Shaping an antibody to fit CinA

A tyrosine sits on a helix of the damage-inducible protein CinA, surrounded by lysines and a glutamate. It is the landmark of our site on this alphaproteobacterial target, and the binder is an antibody Fv.

Target, possibly a single domain of CinA: MLTSQKLSKKLLEACSNRNMKLLTAESCTGGLLSANITSVAGSSSVFSYGFICYTNESKSKFLNVSNKIINKFGAVSYQTVKQMLTGLCNQAETNTLTIAISGVAGPNRSEAKPVGLVFIGVKISSCKTEAIAELNFGNIERNKIQQKSVYEALKMSLNIIRDTSDYKL

Starting antibody: VH: QVQLVESGPGLVQPSQSLSITCTVSGFSLDDYDVHWVRQSPGKGLEWLGVIDGIDFQQYNAAFISRLSITKDNSKSQVFFKMNSLQPNDTAVYYCDREDIYIYALDYWGQGTLVTVSA VL: DVLMTQSPLSLPVSLGDQASISCRSSQTSLHSDGNNYVEWYLQKPGQSPKLLIYKNKPNEYGVPDRFSGSGSGTDFTLKISRVEAEDLGVYYCFQRFQPSSTFGGGTKLEIK

Predicted complex (target, then binder):
């Protein structure tokens, strides 16, 4: 994952330059995003902690995701990822970048949703602006869906930092 | 500055393969996704596929059986290969950069015309 | 596949007019409540398409603020508050909220 390590380094530099902290909530990636971030020396000055909320119960318990939302829209949905971000932001210091991932890594479908469907959300705790993407990677191998999810989450994180800085926090 | 330049054969015989090279400058192929789009009078603009910064491809379903996209980061080149060309594959072929920060095709090559003999 | 239908196919205008170009998708995001966007590209005669609008905002590289996008779900609009000669050409919308990504058929903005 040399390319994703390069993006993690850029993200940590962008956060460090802005005195911004970083938190994660991962489901289908199982900690791969956080591991990619921490593979960069000096990451501890920016990255504080992450949740691996792999089950529906853990999303509710640790991130206060509503059982009603999970029942209605599923764990892999815009609405669930939005609540995962809210749960992170409620725990975060001001000026914290929060990243949430939930998706279908396969090999089997989940919640009648296709393999390769992934929702990724990013939000800065001191801002009302958030970005949530619905991504369709197709029916590819489980580890490739996880790798693409990490890659896209890092890209979205760099994007929201640039957009926020351009409009002043 | 950011540039993409397509280099292709111009004329292709029916049922043969098309190979186009996209040479990029001003950015790293490790950091940006490169898309392929073609433009024809009959079908307008068609998205063909993408190769991303971690070397994974996605293809338009109508082309997946005959399309291959690869790259060589050390040469700053992306390679487009399409098999079994027919006259209706006559088009201008573009390579395009996806901006990491805005998720849009921010830079397009000038395009290369490929004519498939009737 | 998502079909992107643009209207009108041709839009004759006088310089200084307001212009409005429509793009409609046959579907929205399968798993989102209409929180989706299209991109808008302008192709001037003899040139490659160029990015004009991203997430309803002008691309910051030289796109005037008289251009704006609106819409989400299935109905999307590009507006030009005052048409100038440099705005003439063919406008394309592009969706990528469902695979395979698709372009609209184009709208030609031309002098009346």
């Amino acid at each position: 994952m040399l390319t994703s390590q390069k993006l993690s380094k850029k993200l940590l530099e962008a956060c460090s330059n802005r005195n911004m902290k970083l938190l994660t909530a991962e489901s289908c990636t199982g900690g791969l995003l956080s591991a990619n971030i921490t593979s960069v020396a000096g990451s501890s000055s920016v990255f504080s902690y992450g949740f691996i909320c792999y089950t529906n119960e853990s999303k509710s318990k640790f991130l206060n995701v509503s059982n009603k939302i999970i029942n209605k829209f599923g764990a892999v949905s815009y609405q669930t990822v939005k609540q995962m971000l809210t749960g992170l932001c409620n725990q975060a210091e001001t000026n914290t970048l929060t990243i949430a991932i939930s998706g279908v890594a396969g090999p089997n479908r989940s919640e009648a949703k296709p393999v390769g469907l992934v929702f990724i959300g990013v939000k800065i705790s001191s801002c009302k602006t958030e970005a949530i993407a619905e991504l369709n990677f197709g029916n590819i191998e489980r580890n490739k869906i996880q790798q693409k999810s990490v890659y896209e989450a890092l890209k979205m994180s760099l994007n929201i930092i640039r957009d926020t800085s351009d409009y002043k926090l | 500055q950011v540039q993409l330049v397509e280099s292709g054969p111009g004329l292709v015989q029916p049922s043969q393969s098309l190979s186009i090279t996209c040479t990029v400058s001003g950015f790293s192929l490790d950091d940006y996704d490169v898309h392929w789009v073609r433009q024809s009078p009959g079908k307008g603009l068609e998205w063909l596929g993408v190769i991303d910064g971690i070397d994974f491809q996605q293809y338009n379903a109508a082309f997946i059986s005959r399309l291959s996209i690869t790259k060589d980061n050390s040469k700053s080149q992306v390679f487009f290969k399409m098999n079994s060309l027919q006259p209706n594959d006559t088009a201008v072929y573009y390579c395009d950069r996806e901006d990491i920060y805005i998720y849009a095709l921010d830079y397009w090559g000038q395009g290369t015309l490929v004519t498939v003999s009737a | 596949d998502v079909l992107m239908t643009q209207s009108p196919l041709s839009l004759p205008v006088s310089l200084g007019d307001q212009a409005s170009i429509s793009c409609r998708s046959s579907q929205t995001s399968l798993h989102s409540d209409g929180n989706n966007y299209v991109e808008w590209y302008l192709q001037k005669p003899g040139q490659s398409p160029k990015l004009l609008i991203y997430k309803n905002k002008p691309n910051e590289y030289g796109v005037p603020d008289r251009f704006s996008g609106s819409g989400s779900g299935t109905d999307f609009t590009l507006k030009i508050s005052r048409v100038e000669a440099e705005d003439l050409g063919v406008y394309y919308c592009f969706q990528r909220f469902q695979p395979s990504s698709t372009f609209g058929g184009g709208t030609k903005l031309e002098i009346k």

All structures and outcomes here come from computer prediction, not from measurement. Numbering runs sequentially along each chain. Residues marked heavy-chain or light-chain are the antibody's, and the rest are the target's.

That tyrosine is Y151. At the start, heavy-chain D33, D52 and I54 rest against it, while heavy-chain carboxylates pair with K6, K148 and K155. Each step mutates the template, meaning the best design so far.

Step 1. Light-chain S32H is expected to leave affinity intact. The serine, in CDR-L1, has no lasting contact, whereas histidine lies against Y78 and makes a backbone hydrogen bond to it. Light-chain D33 also reaches A131, but heavy-chain Y103 loses its hydrogen bond to E152. The gains and loss may cancel, and the template stays.

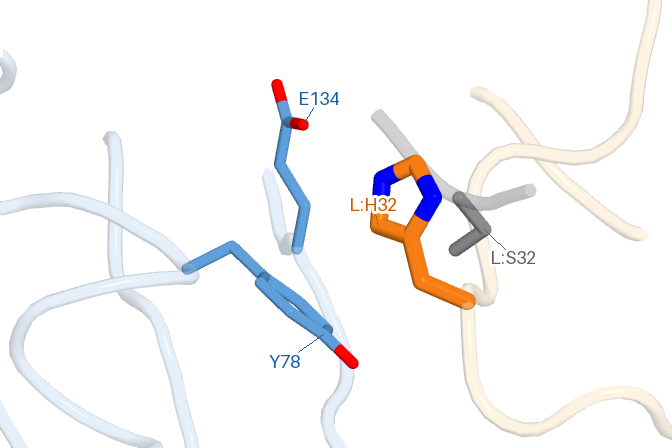
Light-chain S32H near Y78 and E134, with the old side chain overlaid in gray, the new one in orange and target residues in blue. The close-ups each come from a single predicted structure, whose polar contacts are dashed; the discussion ignores those that don't recur across predictions.

Step 2. With heavy-chain D30Y + F56W and light-chain K55I, binding will likely be severely impaired. No reliable pose emerges, so the new contacts are unknown. Heavy-chain D30 gives up the charge that pairs with K6, and a larger ring replaces heavy-chain F56 against K144, Q147 and K148. Light-chain K55 only grazes N159 beforehand. The blame can't be divided, and all are dropped.

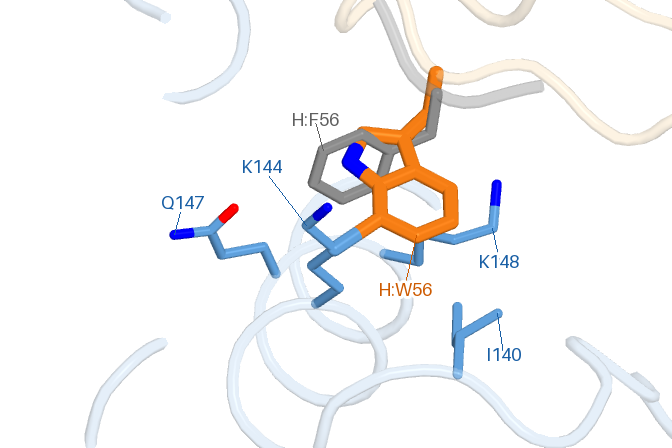
Heavy-chain F56W beside I140, K144, Q147 and K148.

Step 3. Heavy-chain Y32F brings no real predicted change from the template. This CDR-H1 tyrosine just brushes Y151, and phenylalanine makes no steady contact. Heavy-chain Y103 again loses its bond to E152. The hydroxyl seems dispensable, but removing it earns nothing, so the tyrosine stays.

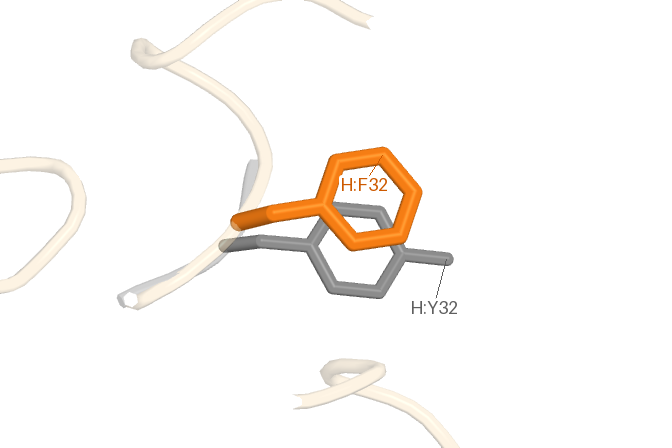
Heavy-chain Y32F, with no target residue near enough to draw.

Step 4. Heavy-chain D52N + G53S + Y103N is expected to lower affinity sharply. The complex can no longer be modelled with confidence. In the template, heavy-chain D52 forms a salt bridge with K148, heavy-chain G53 hydrogen-bonds through its backbone to T3 and Y151, and heavy-chain Y103 covers K155 and M156. Lost charge, crowding or a smaller contact surface could each be responsible. None is kept.

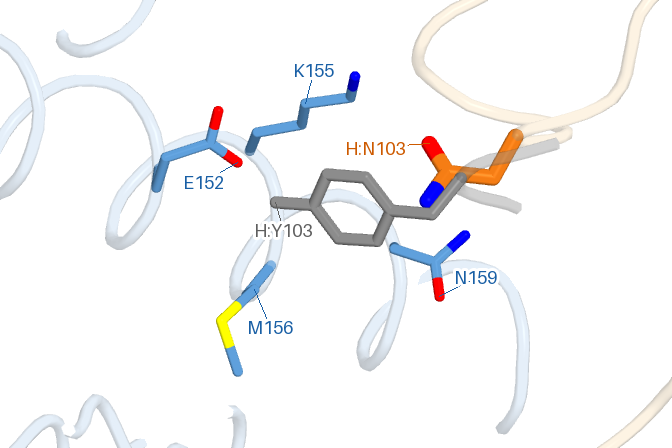
Heavy-chain Y103N with E152, K155, M156 and N159.

Step 5. If the antibody takes on heavy-chain D33M and light-chain L30Y + N35Y, its hold on CinA will likely be much weaker. Its placement becomes uncertain. Methionine cannot reproduce the hydrogen bond to Y151 or the salt bridge to K155 that heavy-chain D33 supplies, a plausible cause. But the new tyrosines also add bulk where the old residues only skim E134 and Y78. The template stands.

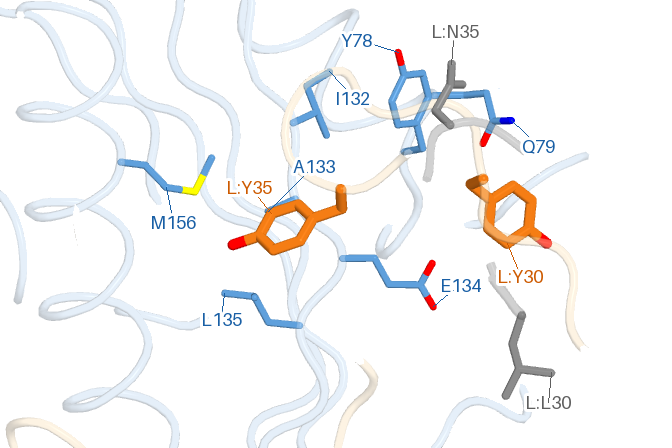
Light-chain L30Y + N35Y laid onto the earlier pose, near Y78 and the stretch from I132 to L135.

Step 6. Heavy-chain G53T is a large predicted regression. This mutation alone leaves no trustworthy pose. Glycine brings the CDR-H2 backbone close enough to bond with T3 and Y151, and a branched side chain probably crowds that approach or distorts the turn. The serine in step 4 may share the problem. Glycine stays.

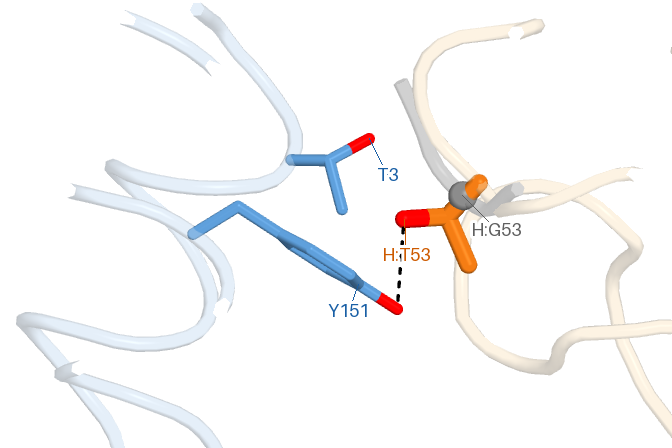
Heavy-chain G53T next to T3 and Y151.

Step 7. Light-chain Q98P is expected to raise affinity. Glutamine has no stable contact from this CDR-L3 position, while proline settles against L135, on a target strand. Farther off, heavy-chain I100 meets K10, light-chain K55 meets D163 and light-chain K57 meets Y167, though heavy-chain Y103 lets go of E152. The nonpolar ring suits a leucine and may also steady the loop. This becomes the template.

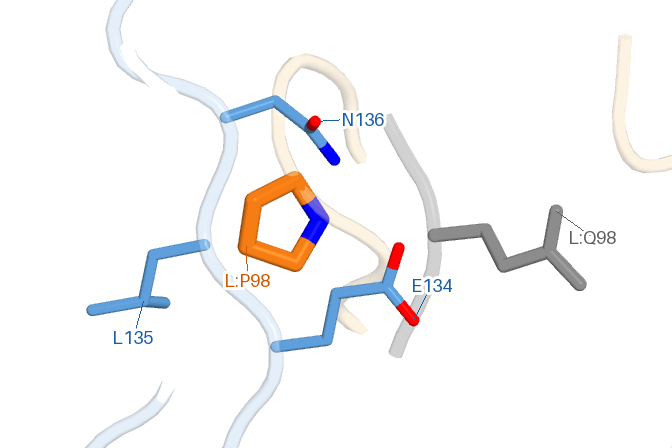
Light-chain Q98P, old and new overlaid, beside E134, L135 and N136.

Step 8. With heavy-chain Q58K, engagement will likely suffer badly. Glutamine in the current template only grazes N136 and F137, and lysine still grazes N136. The bigger change is nearby, where heavy-chain F56 leaves K144 and Q147 for F137 and I140. Light-chain K57 also loses Y167. The lysine may unsettle how CDR-H2 sits, though its own contacts don't explain the drop. It is discarded.

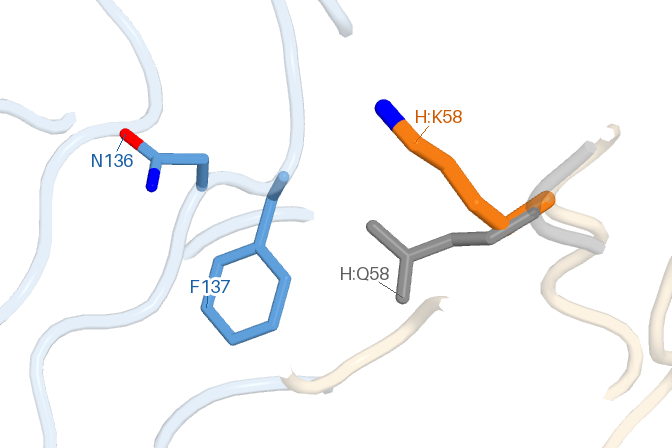
Heavy-chain Q58K near N136 and F137.

Step 9. Light-chain H31Y comes out about level with the template in the prediction. Histidine leans on Y78, whereas tyrosine lies over A131 and A133. Light-chain Y54 loses a hydrogen bond to D163. This looks like an even trade of contacts, and histidine stays.

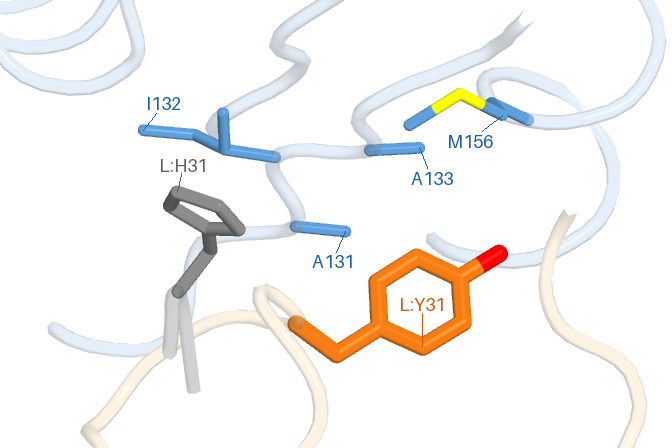
Light-chain H31Y, old and new overlaid, with A131, I132, A133 and M156.

Step 10. Light-chain P98E is expected to lower affinity. Glutamate still touches L135, but it brings a negative charge close to E152. Repulsion is a likely cost, perhaps along with the loss of proline's rigidity. Proline is retained.

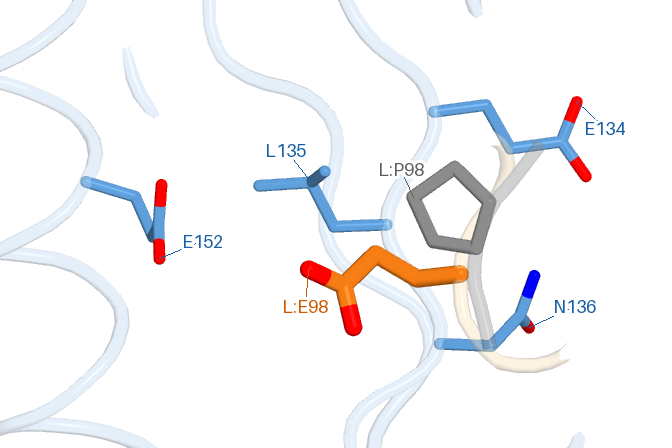
Light-chain P98E among E134, L135, N136 and E152.

Step 11. With light-chain H31F, binding will likely be preserved. Phenylalanine swaps Y78 for the nonpolar A131, A133 and M156, while heavy-chain F56 slips off Q147. Together with step 9, this suggests that the position accepts different aromatic rings without much preference. The template is unchanged.

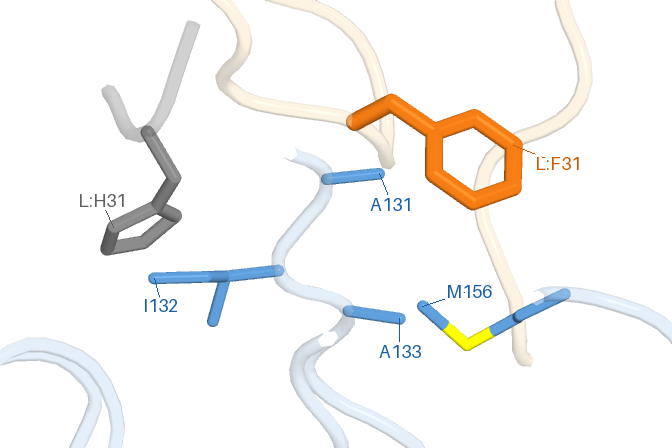
Light-chain H31F, old and new overlaid, against A131, I132, A133 and M156.

Step 12. Heavy-chain D31E is a predicted improvement on the template. Both acids form a salt bridge from CDR-H1 to K6, but glutamate also packs against the lysine. Its extra methylene probably provides a more comfortable reach, even though heavy-chain F56 loses touch with Q147. The mutation is carried forward.

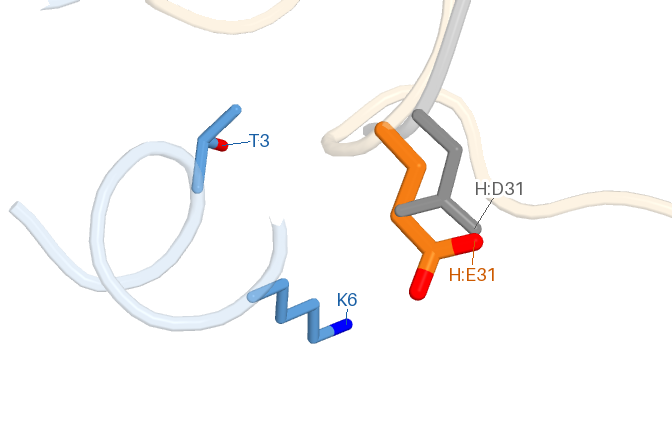
Heavy-chain D31E beside T3 and K6.

Step 13. Heavy-chain F56W with light-chain Y54P + P98G is expected to cut affinity steeply. Tryptophan keeps K144 but loses K148. Proline removes the hydrogen bonds from light-chain Y54, a framework residue, to N159 and D163, and glycine abandons L135. The contacts with K10 and between light-chain K55 and D163 go too, while heavy-chain Q58 regains its starting bond to the N136 backbone. Every mutated position sheds contacts, so none can be singled out. The set is dropped.

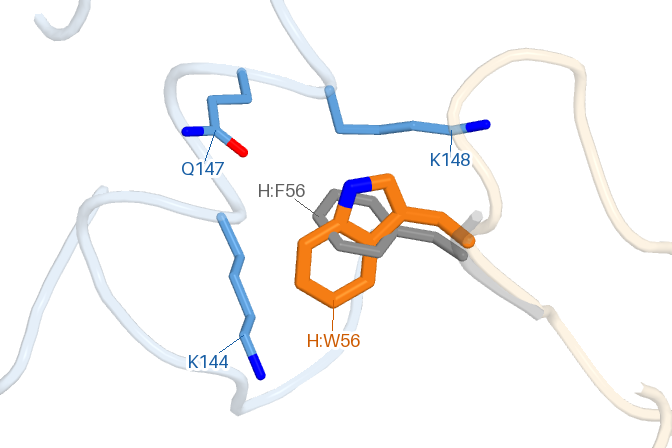
Heavy-chain F56W with K144, Q147 and K148.

Step 14. If the antibody takes on heavy-chain E31R, engagement will likely be greatly impaired. No dependable pose remains. Arginine puts a positive charge where glutamate pairs with K6, presumably turning attraction into repulsion. Since aspartate also forms that pair, the sign of the charge seems to matter more than length. Glutamate stays.

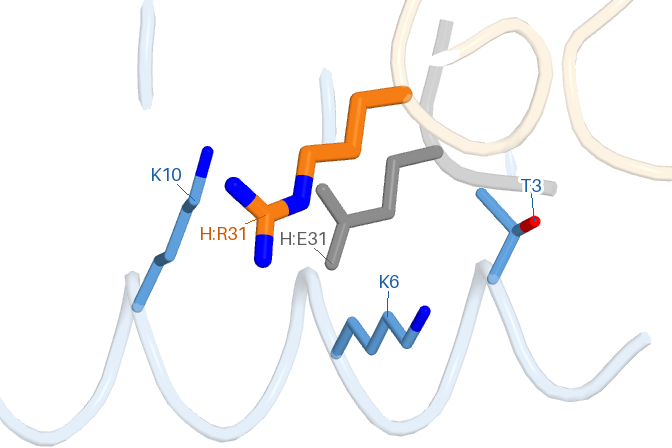
Heavy-chain E31R near T3, K6 and K10.

Step 15. Heavy-chain Y103I with light-chain L30R + S32K is a predicted step up from the template. Isoleucine touches N159, just as the tyrosine does by this stage. In CDR-L1, arginine trades the leucine's contact with A133 for L135 and a backbone-to-backbone hydrogen bond with E134. Lysine, replacing a serine that hardly reaches E130, bonds backbone to backbone with I132, rests on Y78 and forms a salt bridge with E134. Light-chain D33 gains E130 and A131, and light-chain R96 is no longer close to the like-charged K155. The loop appears to zip onto the target's strand, helped by a charge pair that histidine doesn't make in step 1. No mutation is tested alone, so they share the credit and enter the template together.

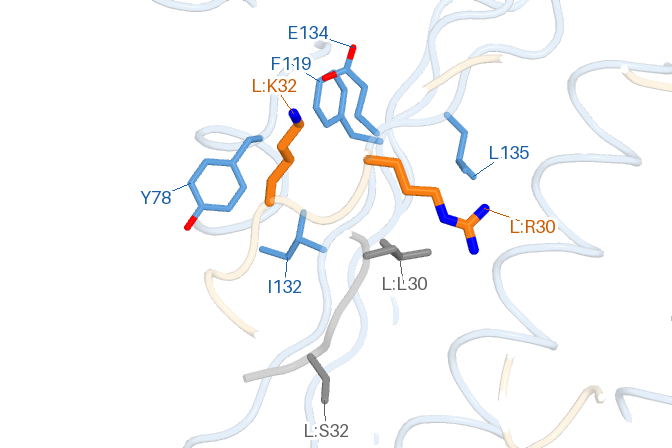
Light-chain L30R + S32K, old and new overlaid, with Y78, I132, E134 and L135.

Step 16. Heavy-chain G53N + I103R with light-chain D33P is expected to weaken binding drastically. The antibody has no convincing placement. Losing the glycine could be enough, judging by step 6. But arginine also adds charge near N159 on a lysine-bearing helix, and proline removes the aspartate that touches E130 and A131 and bonds to the I132 backbone. None is adopted.

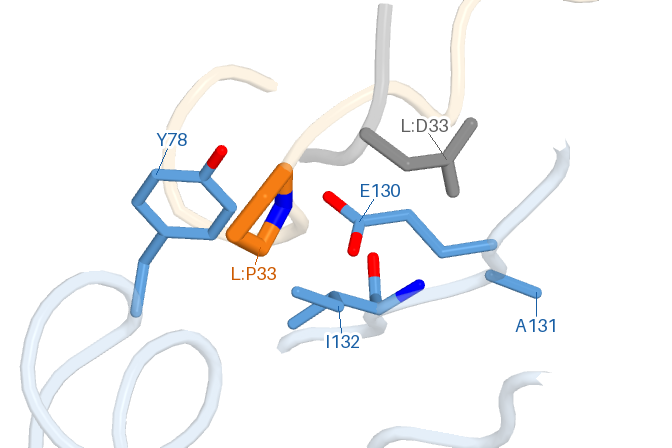
Light-chain D33P laid onto the earlier pose, near Y78, E130, A131 and I132.

The best design is the one from step 15, carrying heavy-chain D31E + Y103I and light-chain L30R + S32K + Q98P. It has a confidently modelled interface and is predicted to bind far better than the start.

Final antibody: VH: QVQLVESGPGLVQPSQSLSITCTVSGFSLDEYDVHWVRQSPGKGLEWLGVIDGIDFQQYNAAFISRLSITKDNSKSQVFFKMNSLQPNDTAVYYCDREDIYIIALDYWGQGTLVTVSA VL: DVLMTQSPLSLPVSLGDQASISCRSSQTSRHKDGNNYVEWYLQKPGQSPKLLIYKNKPNEYGVPDRFSGSGSGTDFTLKISRVEAEDLGVYYCFQRFPPSSTFGGGTKLEIK

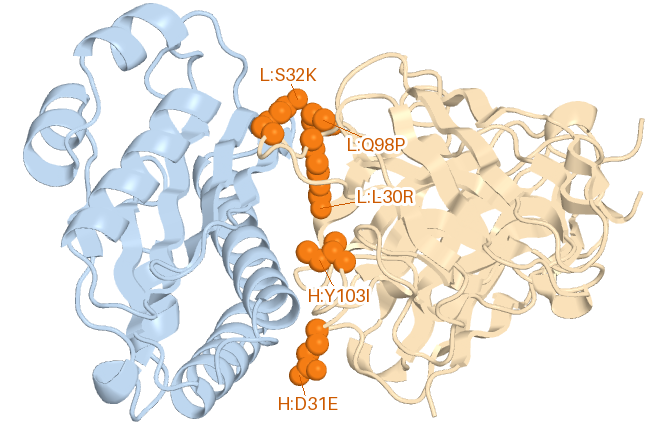
The final complex, with CinA in pale blue, the antibody in pale orange and the changed side chains as orange spheres.

So what does CinA want? On its helices, the predictions favor acids facing lysines: heavy-chain D30 and E31 at K6, D52 at K148, and D33 and E98 at K155. They favor glycine at heavy-chain 53, snug against T3 and Y151. Heavy-chain I54 and F56 cover the neighboring side chains, and heavy-chain Y101 and I102 lie against R162.

Along the strand, they favor light-chain proline at 98 against L135 and, as part of a combined change, light-chain R30 and K32 pairing with the backbone, with the lysine's charge meeting E134. Light-chain 31 tolerates histidine, tyrosine or phenylalanine.

They argue against added bulk at heavy-chain 53, positive charge at heavy-chain 31 or 58, and an acid at light-chain 98. Tryptophan at heavy-chain 56 is suspect too, though it is only tried alongside other mutations.